The target was a cation efflux protein cytoplasmic domain-containing protein from the TACK group of archaea.

Target sequence: MIKVLESTLASVDGVKGIHNLRIRQAGKKIFADVHLEVDRKLTVKEAHSICDEAERRLKQKLSNVDIVIHIEPEGEEQSQYV

Starting antibody Fv, with heavy (HC) and light (LC) chains each numbered sequentially: VH: EVQLVESGAEVVKPGASVKMSCKASGYTFTNHEMHWIKQTPGQGLEWIGAIYITFGRASYTQKFKVKATLTSDKSSSTAYMQLSSLTSEDSAVYFCARKSEDPFPALAYWGQGTSVTVSS VL: DIVMTQSPASLTVSLGQRATISCRASKSLISGSLNWLHWYQQRPGQPPKLLIYLASYLHSGVPARFNGSGSGTDFTLNIHPVEEEDAATYYCQHSRHDPETFGSGTKLEIK

Backbone model:
């Protein structure tokens, strides 16, 4: 299940990495939280659009799920070095 | 069905520019990045860059950052790549490609390739 | 940039035997539980065709004789049993970060 959900998230354009996908089931309800890496130069609107699409795809794969997505900048750029 | 149809072969002179196209159909053009790949005869594939169509944001391999410019026209569902200051090293086949929608981040759809020949 | 190193550059394999192709990444391709490594086949005069995604998953329509394995930085494509139609060049590619670079390719010939 974890790999299928991660693969789904990886297919969302703008997603550059995935960490800490955690799934819990409490009765019939599923709780998911995940960290998505995106380009640090994205606007808030662009990042929100990526999250909305990611959430939509997860909800298509999982019935009755509550999802929390944490956006992180990808580690590609080490810009705070200078 | 997803289709990527590239523009026809180009024969151009050194120092000129060329702009090739990749016409997309069978999907919502603005929902996907378009990737561009160079292949020289007898050599491997080189990733040039990708454009996120909705935002017009492009990412390039450093080698191509000055050489290539990625653009798109949303109204015609067409992605473009312009190559500038052409030399014989730019003679190659250029592919456009798109990742699968679900569930994997790999290049599943490829155009047929545009051949560019730089000759004097 | 992540450098992708393929070996061998070419190999010749007898019909029905096993072909083994290696791909090494200069940095780990792991994000979450996934390895962001893909394998492509290219026959002469054709665009590349996706074979295996995320290191080990067969793309739709790809025969079971193709098998991907490995994790982190070291990956392997195995073809067993090798058939005539498998004569092609094979490329690995990562999609972990931009630029999404390809390996140098491995030409497989069947004797």
């Amino acid at each position: 299940m974890i790999k299928v959900l991660e693969s789904t998230l990886a297919s969302v354009d703008g997603v550059k990495g995935i960490h800490n996908l955690r799934i819990r089931q409490a009765g019939k309800k599923i709780f998911a939280d995940v960290h998505l890496e995106v380009d640090r130069k994205l606007t808030v609107k662009e990042a929100h659009s990526i999250c909305d699409e990611a959430e939509r795809r997860l909800k298509q794969k999982l019935s009755n799920v509550d999802i929390v997505i944490h956006i992180e900048p990808e580690g590609e750029e080490q810009s705070q070095y200078v | 069905e997803v289709q990527l149809v590239e523009s026809g072969a180009e024969v151009v002179k050194p120092g000129a520019s060329v702009k090739m196209s990749c016409k997309a159909s069978g999907y919502t053009f603005t929902n996907h990045e378009m990737h561009w790949i160079k292949q020289t005869p007898g050599q491997g594939l080189e990733w040039i860059g990708a454009i996120y169509i909705t935002f017009g944001r492009a990412s390039y391999t450093q080698k191509f950052k000055v050489k290539a410019t990625l653009t798109s026209d949303k109204s015609s569902s067409t992605a473009y790549m312009q190559l500038s200051s052409l030399t014989s090293e730019d003679s190659a086949v250029y592919f456009c490609a798109r990742k699968s929608e679900d569930p994997f981040p790999a290049l599943a759809y490829w155009g047929q390739g545009t051949s560019v020949t730089v000759s004097s | 940039d992540i450098v992708m190193t393929q070996s061998p550059a070419s190999l010749t394999v007898s019909l029905g035997q096993r072909a083994t192709i290696s791909c090494r990444a200069s940095k780990s391709l792991i994000s979450g539980s996934l390895n962001w490594l893909h394998w492509y086949q290219q026959r002469p005069g054709q665009p590349p065709k996706l074979l295996i995604y995320l290191a080990s998953y067969l793309h739709s329509g790809v025969p079971a004789r193709f098998n991907g394995s490995g994790s982190g930085t070291d990956f392997t494509l195995n073809i067993h049993p090798v058939e005539e139609e498998d004569a092609a060049t094979y490329y690995c590619q990562h999609s972990r970060h931009d630029p999404e670079t390809f390996g140098s390719g491995t030409k497989l010939e069947i004797k």

All structures and outcomes described here were computed, and binding was never measured.

The first variant carried LC W36F, at a framework tryptophan that lay against Ala10, Lys16, Gly17 and Ile18 of the target. Modeling suggested that the binder retained its affinity, and the starting design remained the template. The phenylalanine kept only the Ala10 contact, implying that the wider reach of the indole added little in this setting.

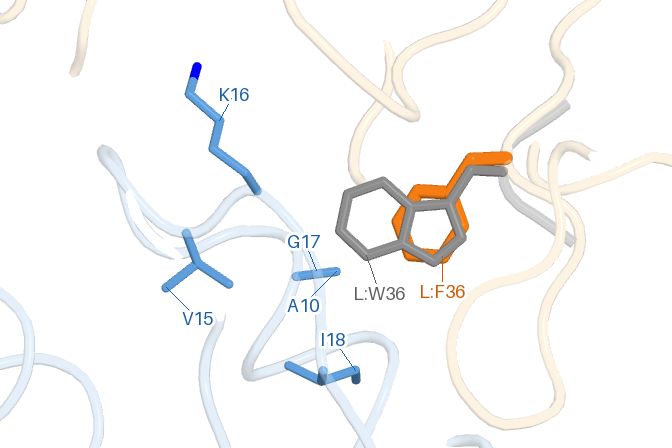
LC W36F near target Ala10 and Lys16 to Ile18, with the old side chain in gray, the new one in orange and target residues in blue. Throughout, dashed lines are the polar contacts of just the one model drawn; the description keeps to bonds found in a majority of the models.

HC E33F replaced a CDR-H1 glutamate that formed a backbone hydrogen bond with target Asp13 but also brought a like charge close to it. This variant was predicted to bind better and became the template. HC Phe33 packed against target Asp13 and Gly14, HC His35 gained a hydrogen bond to Asp13, and HC Tyr52 engaged target Ser49 and Ile50. Relief of charge repulsion probably let the heavy chain settle more closely.

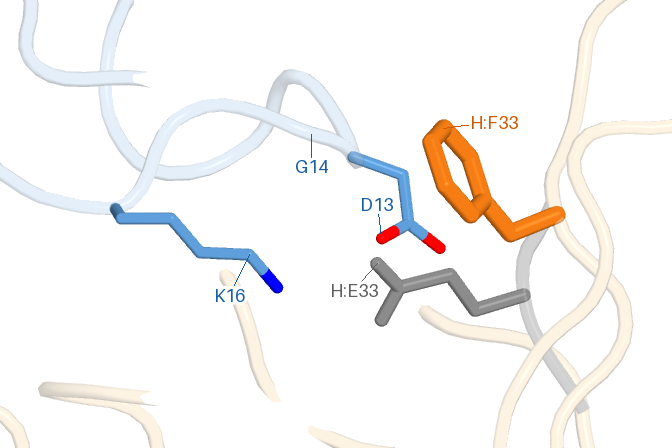
HC E33F beside target Asp13, Gly14 and Lys16.

HC P103A was next combined with LC S31F. The CDR-H3 proline grazed target Ser7, Thr8 and Ser11, while the CDR-L1 serine hydrogen-bonded to the backbone of target Ile18. The predicted effect was a large reduction in binding, and both mutations were discarded. The complex could not be modeled with confidence, so crowding of the target strand by the phenylalanine is only one possible explanation.

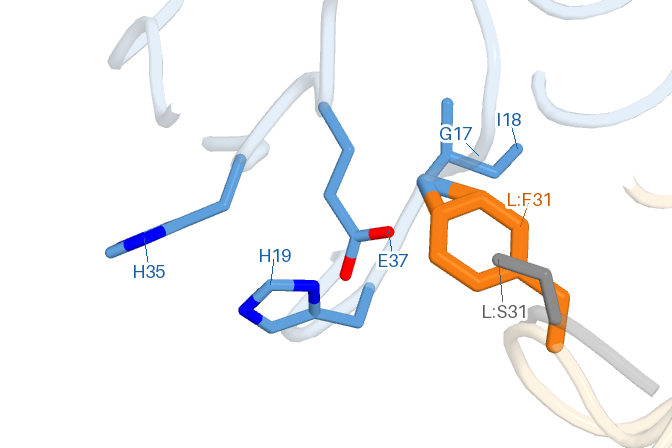
LC S31F beside target Gly17, Ile18 and Glu37.

HC F55Q and LC R96G altered a CDR-H2 ring resting on target Lys45, Glu46 and Ser49, and a CDR-L3 arginine that bound the backbone of target Lys16 and formed a salt bridge with Glu37. In the model the binder lost affinity, so the template was kept. The glutamine no longer packed on Ser49, HC Tyr52 lost its hold on Ser49 and Ile50, and the glycine supplied neither of the arginine's interactions. Either mutation could have been responsible.

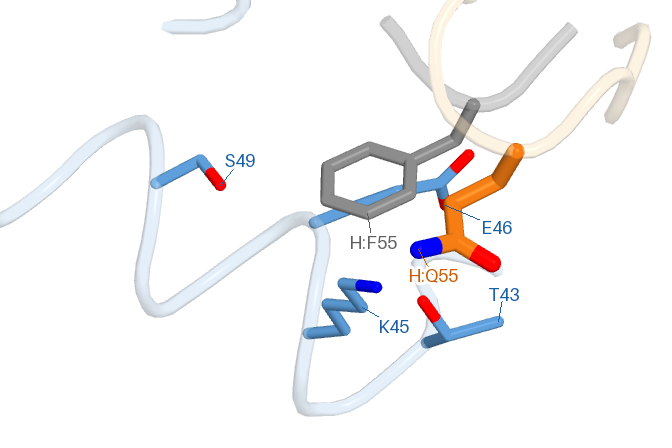
HC F55Q near target Lys45, Glu46 and Ser49.

Another variant paired HC P105M with LC D98E. The proline contacted target Ala10, and the aspartate formed a salt bridge with target Lys16 while lying near the like-charged Asp39. The pair was predicted to bind far worse than the template and was dropped. No reliable binding mode emerged, leaving it unclear whether the altered CDR-H3 or the longer acid was at fault.

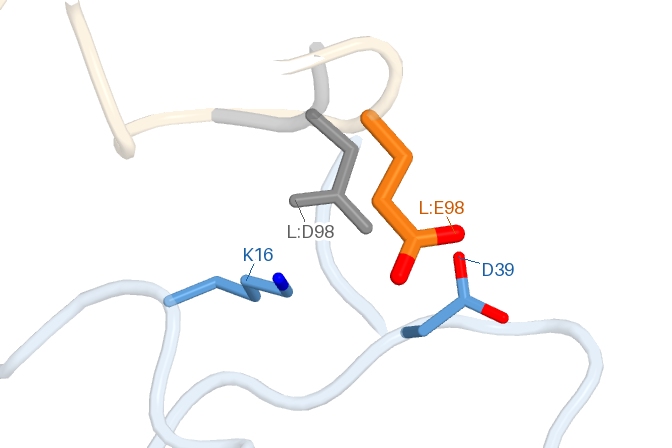
LC D98E near target Lys16 and Asp39.

LC S31A removed the hydroxyl from the serine that bonded to the backbone of target Ile18. Its computed effect on binding was neutral, and the template was unchanged. The alanine packed against target Gly17, perhaps offsetting the loss of that bond and of a backbone hydrogen bond from LC Ser33 to target Glu6.

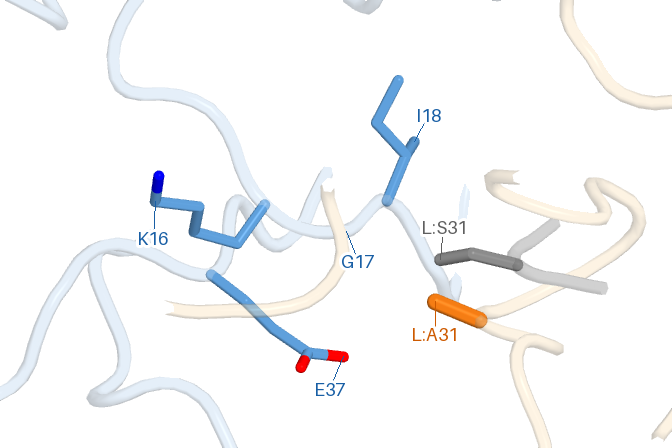
LC S31A beside target Gly17 and Ile18.

HC P103D was then introduced together with LC W36F. The proline made only glancing contacts with target Ser7, Thr8 and Ser11, whereas the tryptophan covered target Ala10 and Val15 to Ile18. Modeling indicated a large gain in affinity, and both mutations entered the template. HC Asp103 formed a salt bridge with target Lys61, LC Phe36 rested on Ala10, Lys16 and Gly17, and LC Ser31 gained contacts with target Gly17 and Glu37. Since LC W36F alone had been neutral on the starting design, the aspartate probably contributed most, although the two may have cooperated.

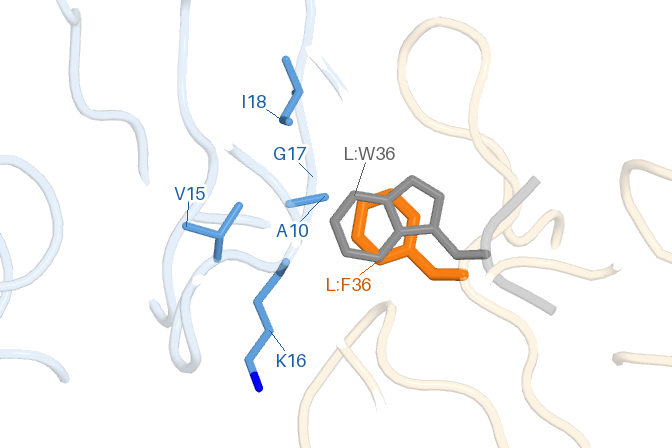
LC W36F near target Ala10 and Val15 to Ile18.

HC D102G and LC D98T each removed an aspartate. The first only brushed target Ser11 and Arg57; the second paired with target Lys16 but sat near Asp39. This variant was expected to bind better than the template and replaced it. The glycine backbone hydrogen-bonded to Ser11 and Arg57, while the threonine bonded to Lys16, Asp39 and, through a backbone interaction, target Glu74. A neutral hydroxyl plausibly suited this patch of mixed charge, though the glycine's share could not be separated.

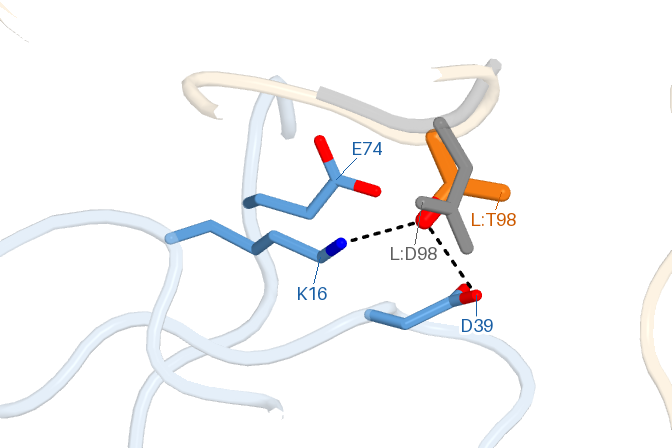
LC D98T among target Lys16, Asp39 and Glu74.

HC E101F and LC Y57V changed a glutamate with a backbone hydrogen bond to target Arg57 and a tyrosine at the fringe of target Lys3. The predicted effect was neutral, and neither was retained. The backbone bond survived and the valine made no lasting contact, suggesting that neither original side chain was important.

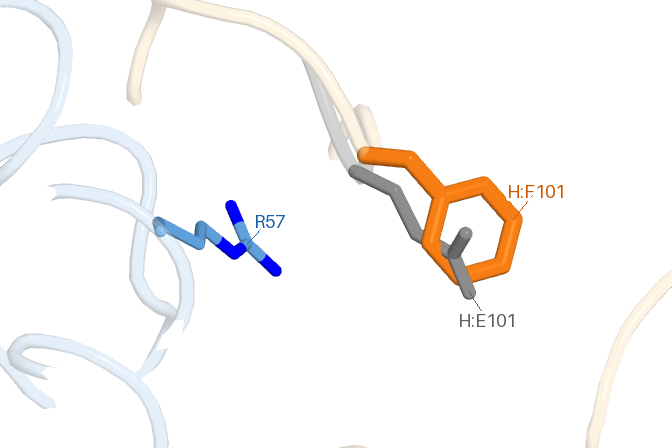
HC E101F beside target Arg57.

HC F55H, at the ring on target Lys45, Glu46 and Ser49, was accompanied by LC S33A, at a serine hydrogen-bonded to target Glu6. Modeling pointed to a loss of affinity, and the pair was set aside. The histidine still packed on Lys45 and Glu46 and bonded to Ser49, but HC Tyr52 lost its own bond to that serine, and the alanine scarcely reached Glu6. A more polar ring, the missing hydroxyl or both may have been costly.

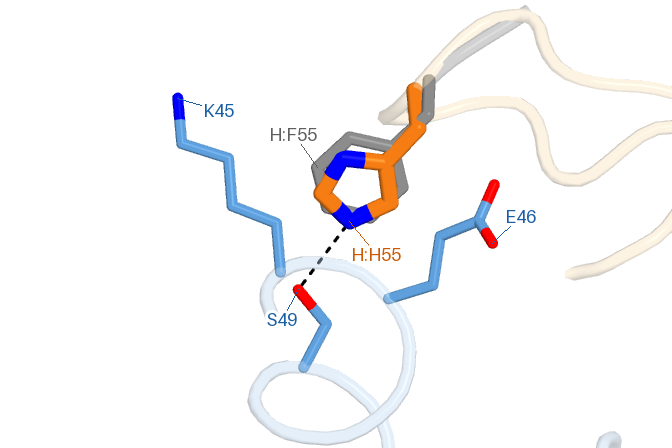
HC F55H near target Lys45, Glu46 and Ser49.

LC L54F and LC H97Y replaced a CDR-L2 leucine against target Ser7 and a CDR-L3 histidine that packed on and hydrogen-bonded to target Glu74. The variant was predicted to bind better and was adopted as the template. The phenylalanine remained on Ser7, and the tyrosine spread over Glu74 and Gly75. Broader aromatic packing may have outweighed the histidine's lost bond, along with those from LC Ser31 to target Glu37 and LC Thr98 to target Asp39.

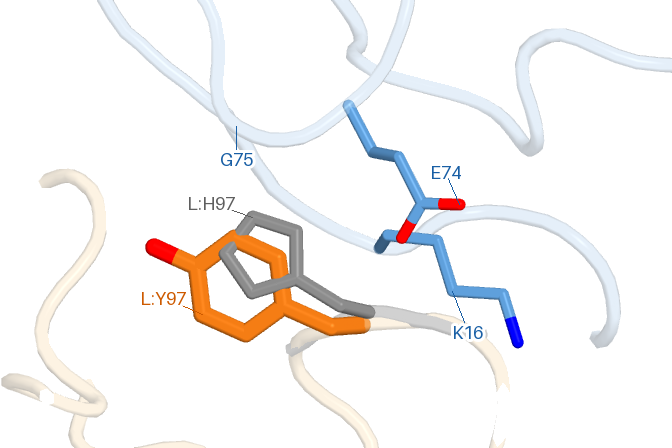
LC H97Y beside target Glu74 and Gly75.

LC L34I and LC R96E targeted a leucine on target Lys3 and Glu6 and the arginine linking target Lys16 and Glu37. The computed result was a large reduction in binding, and the template stood. The isoleucine shifted onto target Glu6, Ser7 and Ala10, while the glutamate faced the like-charged Glu37, and neighboring LC Tyr97 and LC Thr98 lost packing contacts. Turning a salt bridge into a repulsion was the likelier cause, although it was not isolated.

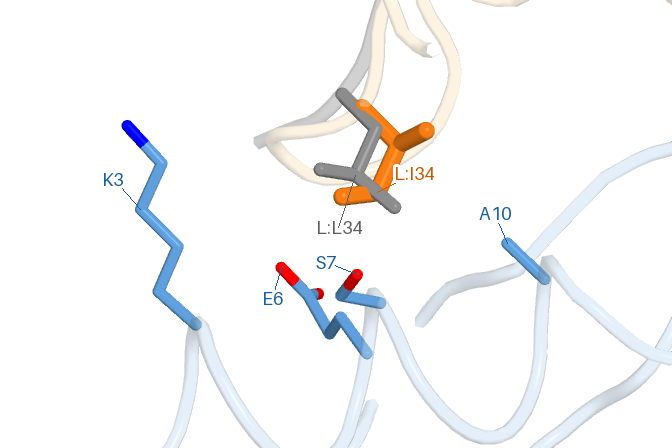
LC L34I near target Lys3, Glu6, Ser7 and Ala10.

LC R96Q changed that same arginine on its own. The binder lost affinity in the model, and the arginine was kept. The glutamine preserved neither the bond to the target Lys16 backbone nor the salt bridge with Glu37. Together with the glycine and glutamate variants, this suggested a need for both length and positive charge.

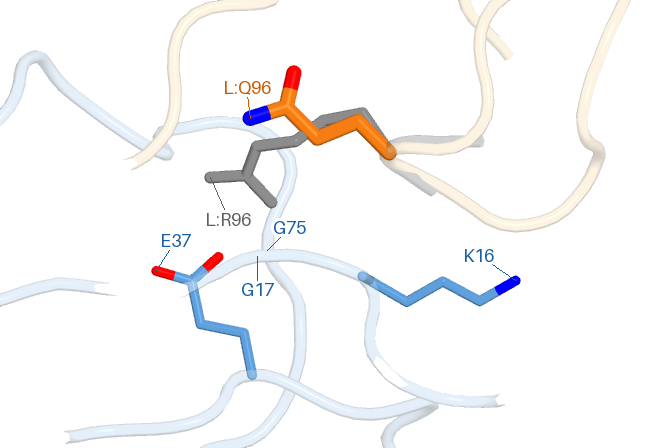
LC R96Q near target Lys16 and Glu37.

HC F104I replaced a CDR-H3 ring that made only slight contact with target Ser11. It was predicted to bind better than the template and was carried forward. The isoleucine was equally peripheral, so its own contacts did not explain the gain. The loop may have been repositioned, since HC Asp103 now packed on and hydrogen-bonded to target Thr8, while backbone bonds to target Ser7 and Ser11 were lost.

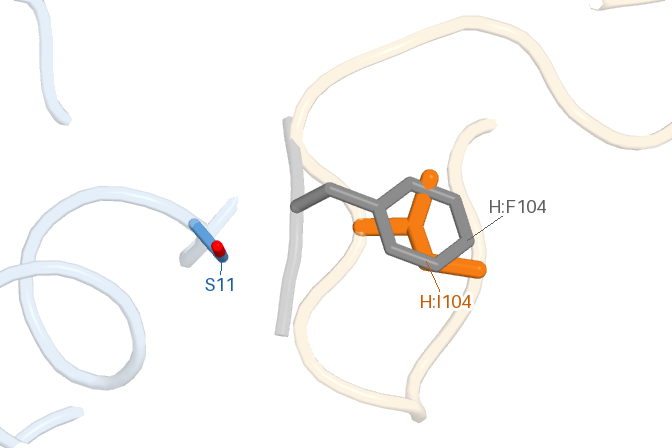
HC F104I beside target Ser11.

HC D103Y substituted the aspartate that engaged target Thr8, Ser11 and Lys61. The predicted effect on binding was neutral, and the aspartate stayed. The tyrosine packed on target Thr8, Arg57 and Lys61 and hydrogen-bonded to Gln60, apparently compensating for the salt bridge.

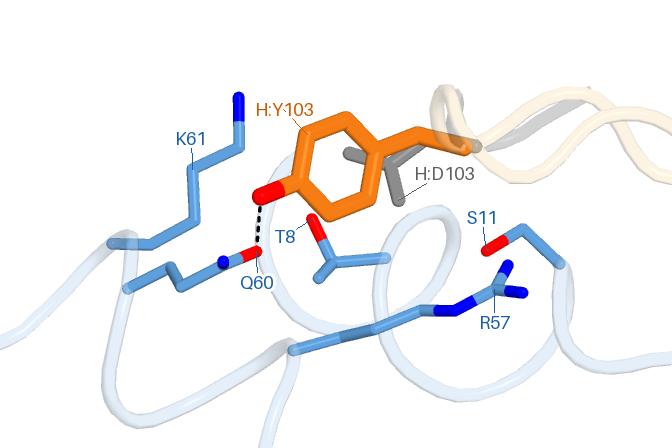
HC D103Y among target Thr8, Arg57, Gln60 and Lys61.

LC F36L removed the ring lying on target Ala10, Lys16 and Gly17. Modeling suggested a loss of affinity, and the mutation was rejected. The leucine barely reached this surface, and both LC Ser31 packing on Gly17 and the LC Arg96 bond to the Lys16 backbone disappeared. As tryptophan and phenylalanine had both been accommodated, a flat aromatic face was probably what mattered.

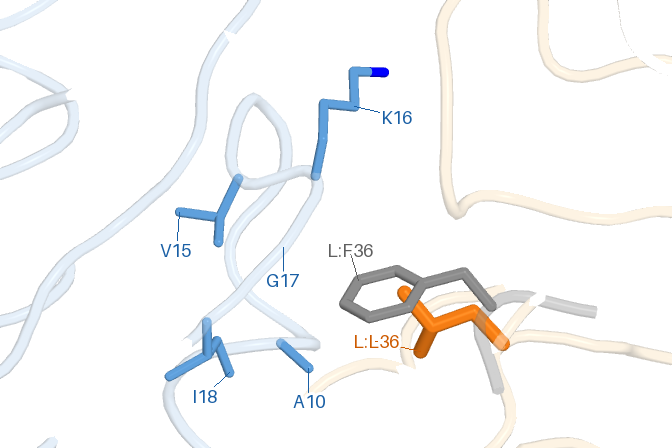
LC F36L near target Ala10, Lys16 and Gly17.

The best design was therefore the HC F104I variant, which also carried HC E33F, D102G and P103D and LC W36F, L54F, H97Y and D98T. Its interface was modeled with confidence, and it was predicted to bind far better than the starting design.

Final sequence: VH: EVQLVESGAEVVKPGASVKMSCKASGYTFTNHFMHWIKQTPGQGLEWIGAIYITFGRASYTQKFKVKATLTSDKSSSTAYMQLSSLTSEDSAVYFCARKSEGDIPALAYWGQGTSVTVSS VL: DIVMTQSPASLTVSLGQRATISCRASKSLISGSLNFLHWYQQRPGQPPKLLIYFASYLHSGVPARFNGSGSGTDFTLNIHPVEEEDAATYYCQHSRYTPETFGSGTKLEIK

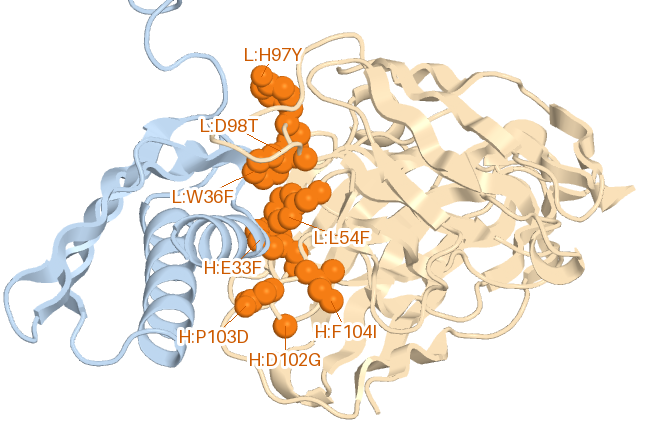
The final complex, with the target in pale blue, the binder in pale orange and side chains that differ from the start as orange spheres.

Overall, the predictions favored a light chain anchored along target Lys16 to Ile18, with an aromatic ring at LC 36, arginine at LC 96 to reach target Glu37, and a small residue at LC 31. On the heavy chain, they favored phenylalanine over an acid at HC 33 beside target Asp13, aspartate or tyrosine at HC 103 toward target Thr8 and Lys61, and isoleucine over phenylalanine at HC 104. Paired mutations gave less certain support for glycine at HC 102, threonine at LC 98 and aromatic residues at LC 54 and LC 97, and for keeping HC Phe55 and LC Ser33. The features to avoid, according to the models, were acidic side chains facing target Asp13, Glu37 or, more tentatively, Asp39, and loss of the LC 36 ring or the LC 96 arginine.